# Reshaping a nanobody against a MarR family regulator

The nanobody covers a mixed surface on a MarR family transcriptional regulator from Rhodospirillaceae: a proline-rich N-terminal loop, parts of two helices and an adjoining loop, with hydrophobic side chains beside charged ones.

Target sequence: MPPPLPTTPVPALVLPQQRLLLQLVAMSGDIAVTHTAPSSILWRTLDECVAQRWVDRTEISPGVYKVTLRPRGRAIARAEEAGAPPGADT

Starting nanobody: QVQLQESGGGLVQAGGSLRLSCAASGSVSSIILMGWYRQAPGKEREQVAGIYSSGSTIYADSVKGRFTISRDNDTVYLQMNSLKPEDTAVYYCAASKLADADSDDDYAYWGQGTQVTVSS

Co-folded model of the target and the binder:
């Protein structure tokens, strides 16, 4: 039997820096980031959000990436805006 | 493609301990998150714990202080202490890869699941 595809509802387990990044993109609209420090907290947080499919990252010029919210990432940002973040009641 | 092999589930009395293991093999170089989800009968699947390639860990509030996730290369462990009947569920290992831009394939992989049963 094949394993189920990973589908997570709006995840309850979001790290603070991930939430901050998602909220920034939600408020500012698409942002551009440069790949100048691949081990930086910003870039690692971005990698994590891309892997979770909360954002898309598209290279728009050499070393410069546009970051856009996907629907799940927007839902996570909105949950905090609504004052009921995933898993906050525990 | 990635293959996940789980082990360590079983039956244990409340207050007991179990250690789950999940070994990843195959195309593991782009795995950025590994961890554990669980699903009890009649409930939605929930994330229990995760460990990012950065070393950052995250836990559900219901398991903080009792469960510890750790990683050794491509194997992830979940040490479950002070187990409660509420922890009874099928536990799934999961891995998330950094996605290729041109791929419609699955970006995450799941184990078959292992039953953990905690009796009172």
């Amino acid at each position: 039997m094949p394993p189920p595809l990973p589908t997570t509802p709006v995840p309850a387990l979001v790290l603070p820096q991930q939430r901050l990044l998602l909220q920034l993109v939600a408020m500012s609209g698409d942002i551009a980031v440069t790949h100048t420090a691949p081990s930086s907290i910003l870039w690692r947080t971005l990698d994590e959000c891309v892997a979770q499919r909360w954002v898309d990252r598209t290279e728009i010029s050499p070393g410069v990436y546009k970051v856009t919210l996907r629907p799940r990432g927007r839902a996570i940002a909105r949950a905090e805006e609504a004052g009921a973040p995933p898993g906050a009641d525990t | 493609q990635v293959q996940l092999q789980e082990s360590g589930g079983g039956l244990v009395q409340a207050g007991g301990s179990l250690r789950l293991s999940c070994a990843a093999s195959g195309s593991v170089s782009s795995i950025i998150l590994m961890g554990w989800y669980r699903q009890a009968p009649g409930k939605e699947r929930e994330q229990v714990a995760g460990i990012y390639s950065s070393g950052s860990t995250i836990y559900a509030d219901s398991v903080k202080g009792r469960f510890t996730i750790s990683r050794d290369n491509d194997t992830v462990y979940l040490q479950m202490n002070s187990l409660k009947p509420e922890d009874t569920a099928v536990y799934y290992c999961a891995a998330s890869k950094l996605a290729d831009a041109d791929s419609d394939d699955d970006y995450a992989y799941w184990g078959q699941g292992t039953q953990v049963t905690v009796s009172s």

Every structure and effect described here is computed, and none comes from a binding experiment. Numbering runs sequentially along each chain, without an antibody scheme. All substitutions are in the nanobody, and each variant is compared with the baseline, the best design so far.

## I32L + Y52H + Y107F

This variant is predicted to weaken binding sharply. In the baseline, I32 (CDR1) rests against target D47, E48 and A51, Y52 (CDR2) touches L15 and E48 and hydrogen-bonds to Q18, and Y107 (CDR3) meets R53. The variant finds no reliable binding mode, so the loss cannot be traced to one substitution.

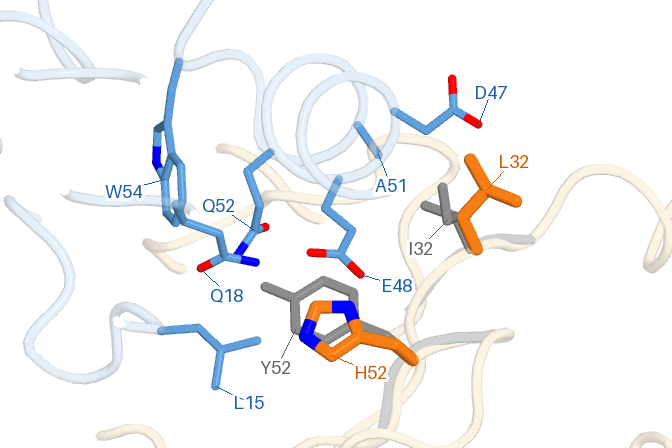
Y52H and I32L overlaid on the baseline pose near target Q18, E48 and A51, with old side chains gray, new ones orange and target residues blue. Throughout, dashed lines are the polar contacts of just the one model drawn; the description keeps to bonds found in a majority of the models.

## Y52F + S53R + S56R

Predicted affinity falls steeply, and the nanobody's placement becomes uncertain. Phenylalanine lacks the hydroxyl that Y52 can offer target Q18. The two arginines also add bulk and charge to CDR2, where the serines made little or no contact. Either could contribute.

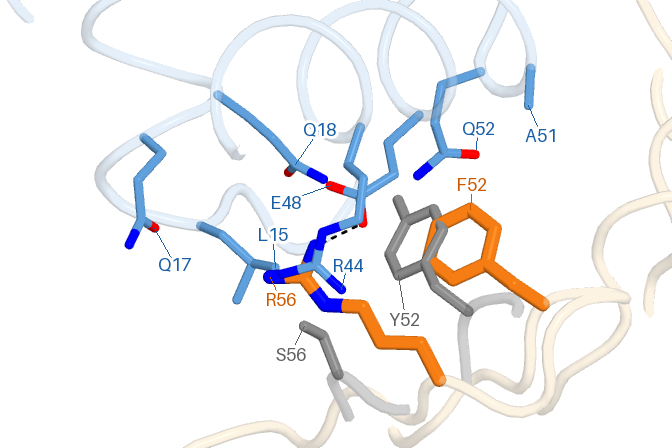
Y52F and S56R near target L15, Q17 and Q18.

## I58V

The variant ranks about level with the baseline and is not kept. In CDR2, the shorter valine retains target L13 and L15 but loses V14. The pose shifts, bringing nanobody R45 against target P6 and S96 against A51, which may compensate.

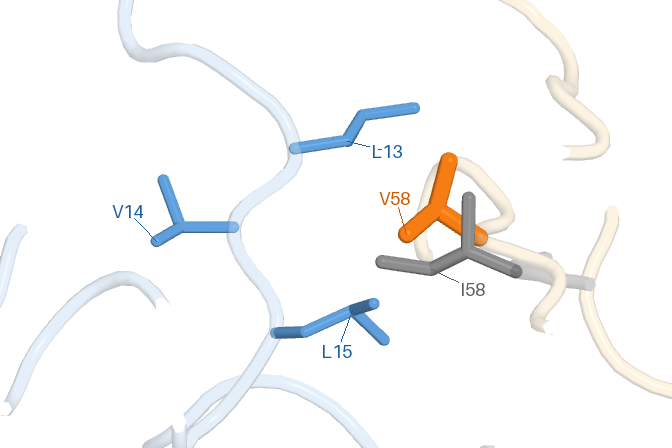
I58V beside target L13, V14 and L15.

## S96N

S96N is predicted to strengthen binding and becomes the baseline. This CDR3 serine only grazed target A51 and Q52. In a shifted pose, the longer asparagine lies against A51 and hydrogen-bonds to its backbone. The amide's extra reach probably explains the gain.

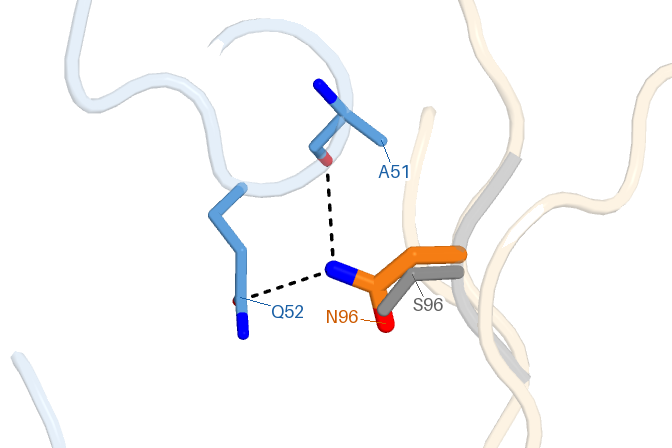
S96N beside target A51 and Q52.

## S54D

Predicted affinity drops heavily, and no dependable pose remains. S54, in CDR2, touched target R44 and hydrogen-bonded to E48. Aspartate might seem a good partner for the arginine, but it replaces a hydrogen-bond donor with a negative charge that probably repels E48.

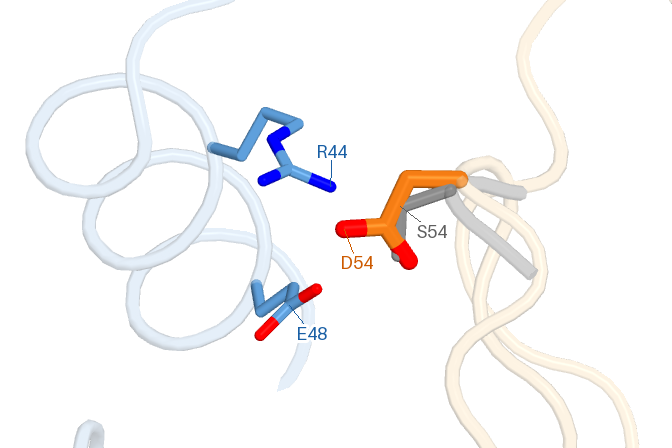
S54D overlaid on the baseline pose near target R44 and E48.

## L98W + Y107M

This CDR3 pair ranks far worse. L98 lay against target D47 and V50, and Y107 against R53, but the variant cannot be placed with confidence. Tryptophan may be too large for that helix face, although the loss of the tyrosine ring could also matter.

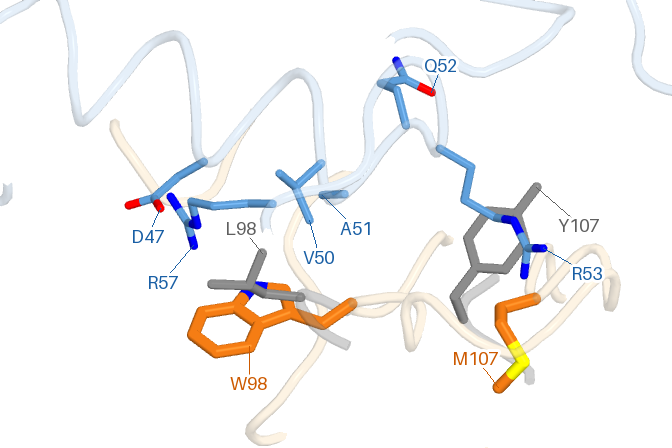
L98W and Y107M near target D47, V50 and R53.

## S54E + N96Y + A101W

Together these are predicted to weaken binding greatly, leaving no settled pose. Glutamate again puts an acid beside target E48, tyrosine removes the amide that bonded to A51, and tryptophan adds bulk where CDR3's A101 met D56. Each is a plausible liability.

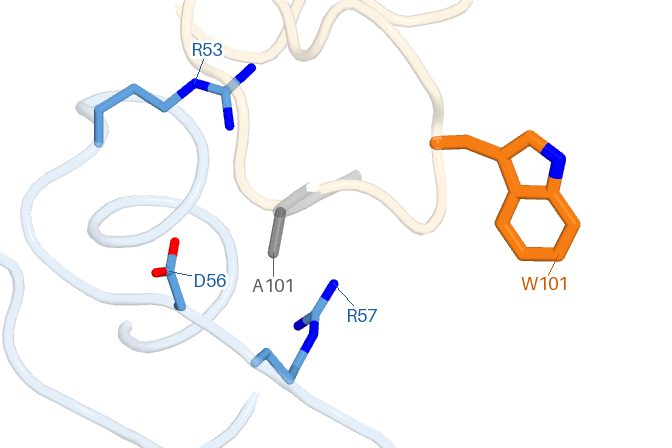
A101W overlaid on the baseline pose near target R53, D56 and R57.

## I32R + Y52N

The variant ranks far below the baseline and has no convincing binding mode. Arginine could in principle pair with target D47, but it replaces a compact hydrophobic contact with A51. Asparagine probably cannot span the distances of Y52, which in this baseline hydrogen-bonds to both Q18 and Q52.

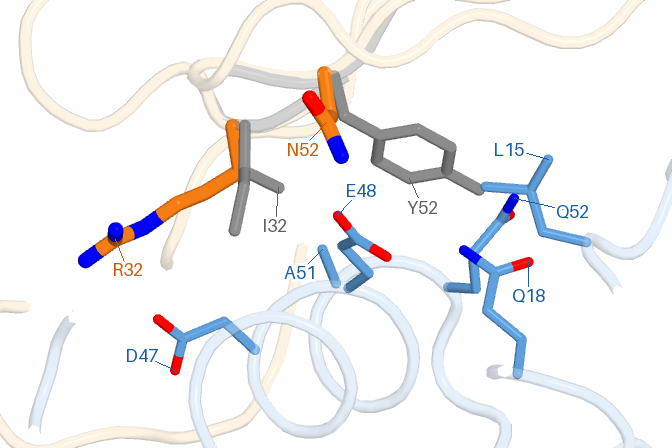
I32R and Y52N overlaid on the baseline pose near target Q18, D47, A51 and Q52.

## L33K + Y52S + S56T

Predicted affinity falls a long way, and the pose is again undefined. Lysine introduces charge where CDR1's L33 touched target Q52, serine removes the ring at 52, and threonine enlarges the marginal contact at 56. Every replacement of Y52 has accompanied a large loss, though none is tested alone.

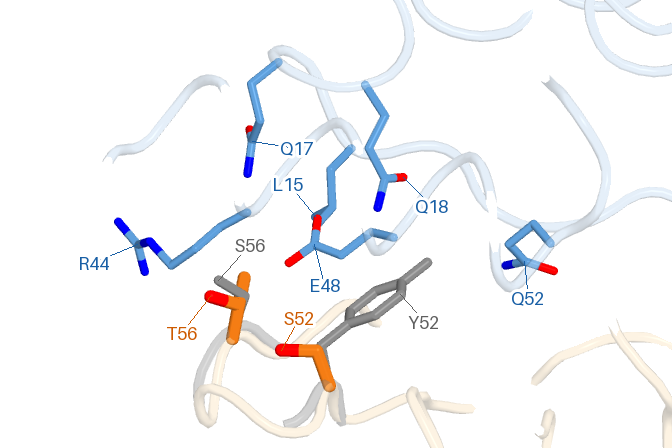
Y52S and S56T overlaid on the baseline pose near target L15, Q17 and Q18.

## I58V + L98A

This pair ranks better and is carried forward. V58 retains target L13 and L15. A98 still reaches D47 and V50, and its backbone now hydrogen-bonds to R57. Nanobody A101 also gains a backbone-to-backbone bond with R57, and I32 contacts E48.

Since I58V alone was neutral on an earlier baseline, L98A is the likelier cause, perhaps letting CDR3 settle closer.

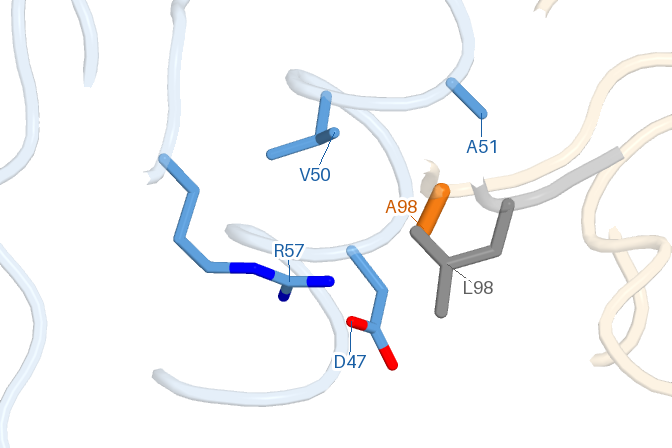
L98A near target D47, V50 and R57.

## S54G + D100T

The two substitutions are predicted to weaken binding markedly. Glycine loses the hydrogen bond to target E48. In CDR3, threonine gives up D100's salt bridge with R57 and only skims R53 and R57. Two polar links vanish together, so their separate costs are unknown.

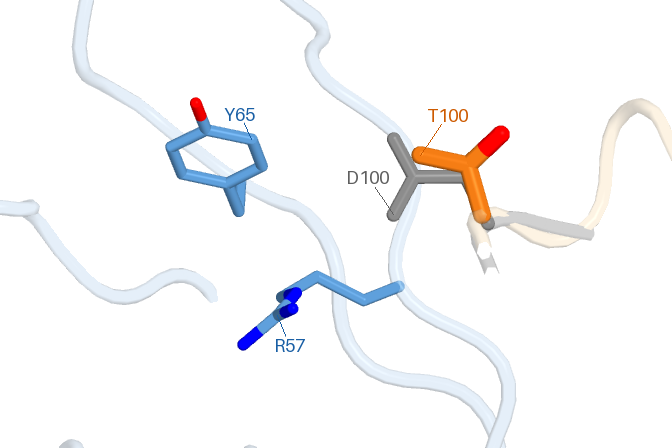
D100T near target R57 and Y65.

## I32V + S56D + A99V

Predicted affinity rises substantially, making this the new baseline. V32 keeps target E48 and A51 while releasing D47. Where S56 only brushed L15, aspartate sits against it and hydrogen-bonds to Q17, despite the like charge of nearby E48. In CDR3, a faint contact between A99 and target V50 gives way to a bond from V99's backbone to R53. Nanobody Y52 also gains contact with Q18.

The new hydrogen bonds may explain the gain, but no substitution can be credited separately.

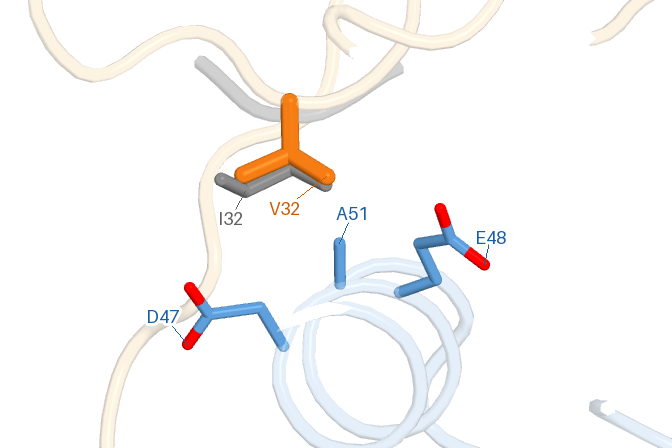
I32V beside target D47, E48 and A51.

## V58P + Y107M

This variant ranks worse. P58 still touches target L13 and L15, while M107 keeps R53 and adds V50, so the contacts do not explain the decline. Proline may strain the nanobody's backbone, or methionine may be a poorer partner for arginine than an aromatic ring.

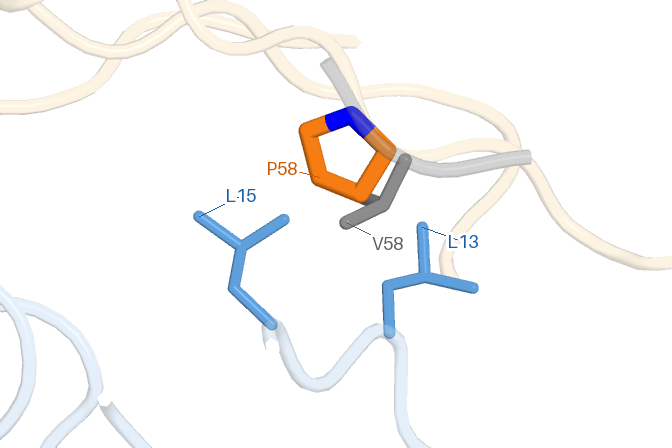
V58P beside target L13 and L15.

## L33I

Predicted affinity is essentially unchanged, and L33 stays. The isomer makes only glancing contact with target Q52. Nanobody S54 gains contact with R44 while Y52 loses some with Q18, apparently an even trade.

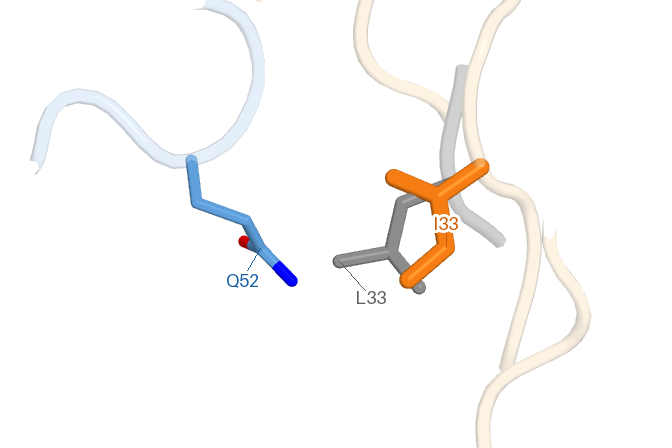
L33I beside target Q52.

## V99A + Y107P

The pair ranks much worse. Returning to alanine removes the backbone bond to target R53, leaving a faint contact with V50. P107 still meets R53, and nanobody S54 picks up R44. The lost bond and proline's restriction of CDR3 are both possible causes.

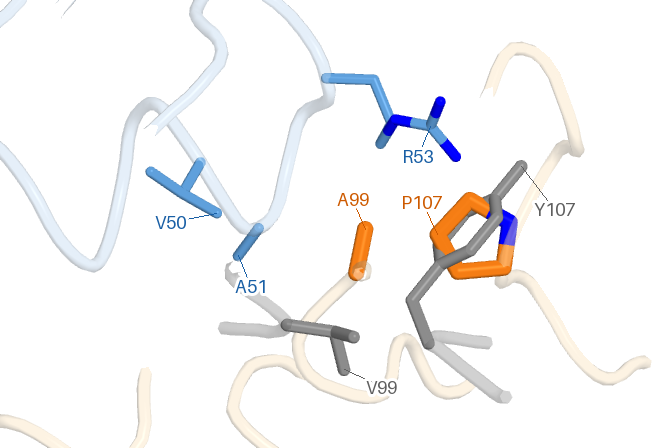
V99A and Y107P near target V50, A51 and R53.

## V32P + L33T + D100P

These substitutions are predicted to weaken binding severely. P32 trades target A51 for D47, T33 makes only fleeting contacts, and P100 forfeits the R57 salt bridge. Nanobody Y52 loses its bonds to Q18 and Q52.

Nanobody Q47 and Y52 gain bonds to the target's L13 backbone, Y37 reaches V10, and D56 moves away from E48, but these changes apparently cannot compensate.

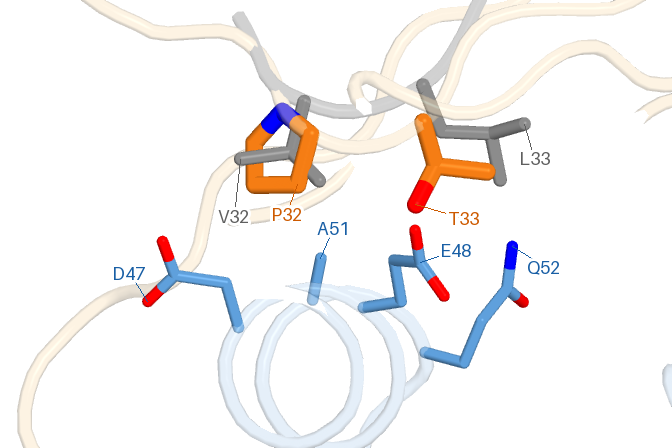
V32P and L33T near target D47, E48, A51 and Q52.

## What the predictions favor

The best design carries I32V + S56D + I58V + S96N + L98A + A99V. It ranks far better than the start and has a confidently modelled interface.

Final nanobody: QVQLQESGGGLVQAGGSLRLSCAASGSVSSIVLMGWYRQAPGKEREQVAGIYSSGDTVYADSVKGRFTISRDNDTVYLQMNSLKPEDTAVYYCAANKAVDADSDDDYAYWGQGTQVTVSS

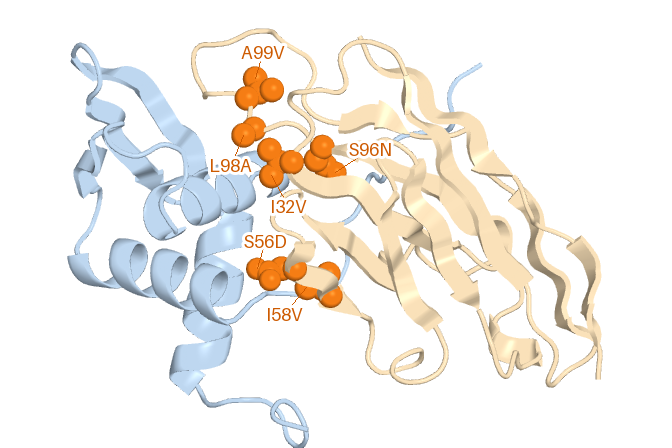
The whole final complex, with the target pale blue, the nanobody pale orange and side chains that differ from the start as orange spheres.

In CDR2, the predictions favor tyrosine at 52 to bridge target Q18 and Q52, and a small hydrogen-bond donor at 54 near E48. Aspartate suits 56, where it reaches Q17, and valine or isoleucine at 58 covers L13 and L15. In CDR1, valine at 32 fits against A51, with leucine or isoleucine at 33.

In CDR3, they favor asparagine at 96 for the target's A51 backbone, a small residue at 98, and valine at 99 with its backbone bond to R53. Aspartate at 100 pairs with R57, A101 bonds to that residue's backbone, and tyrosine at 107 lies against R53. Framework residues, including Y92 and W110, cover the N-terminal loop, though none is varied here.

The clearest thing to avoid is an acid at 54. Replacing Y52 or D100, putting tryptophan at 98 or 101, and introducing prolines at the interface are also predicted to weaken binding, although that evidence comes only from combined substitutions.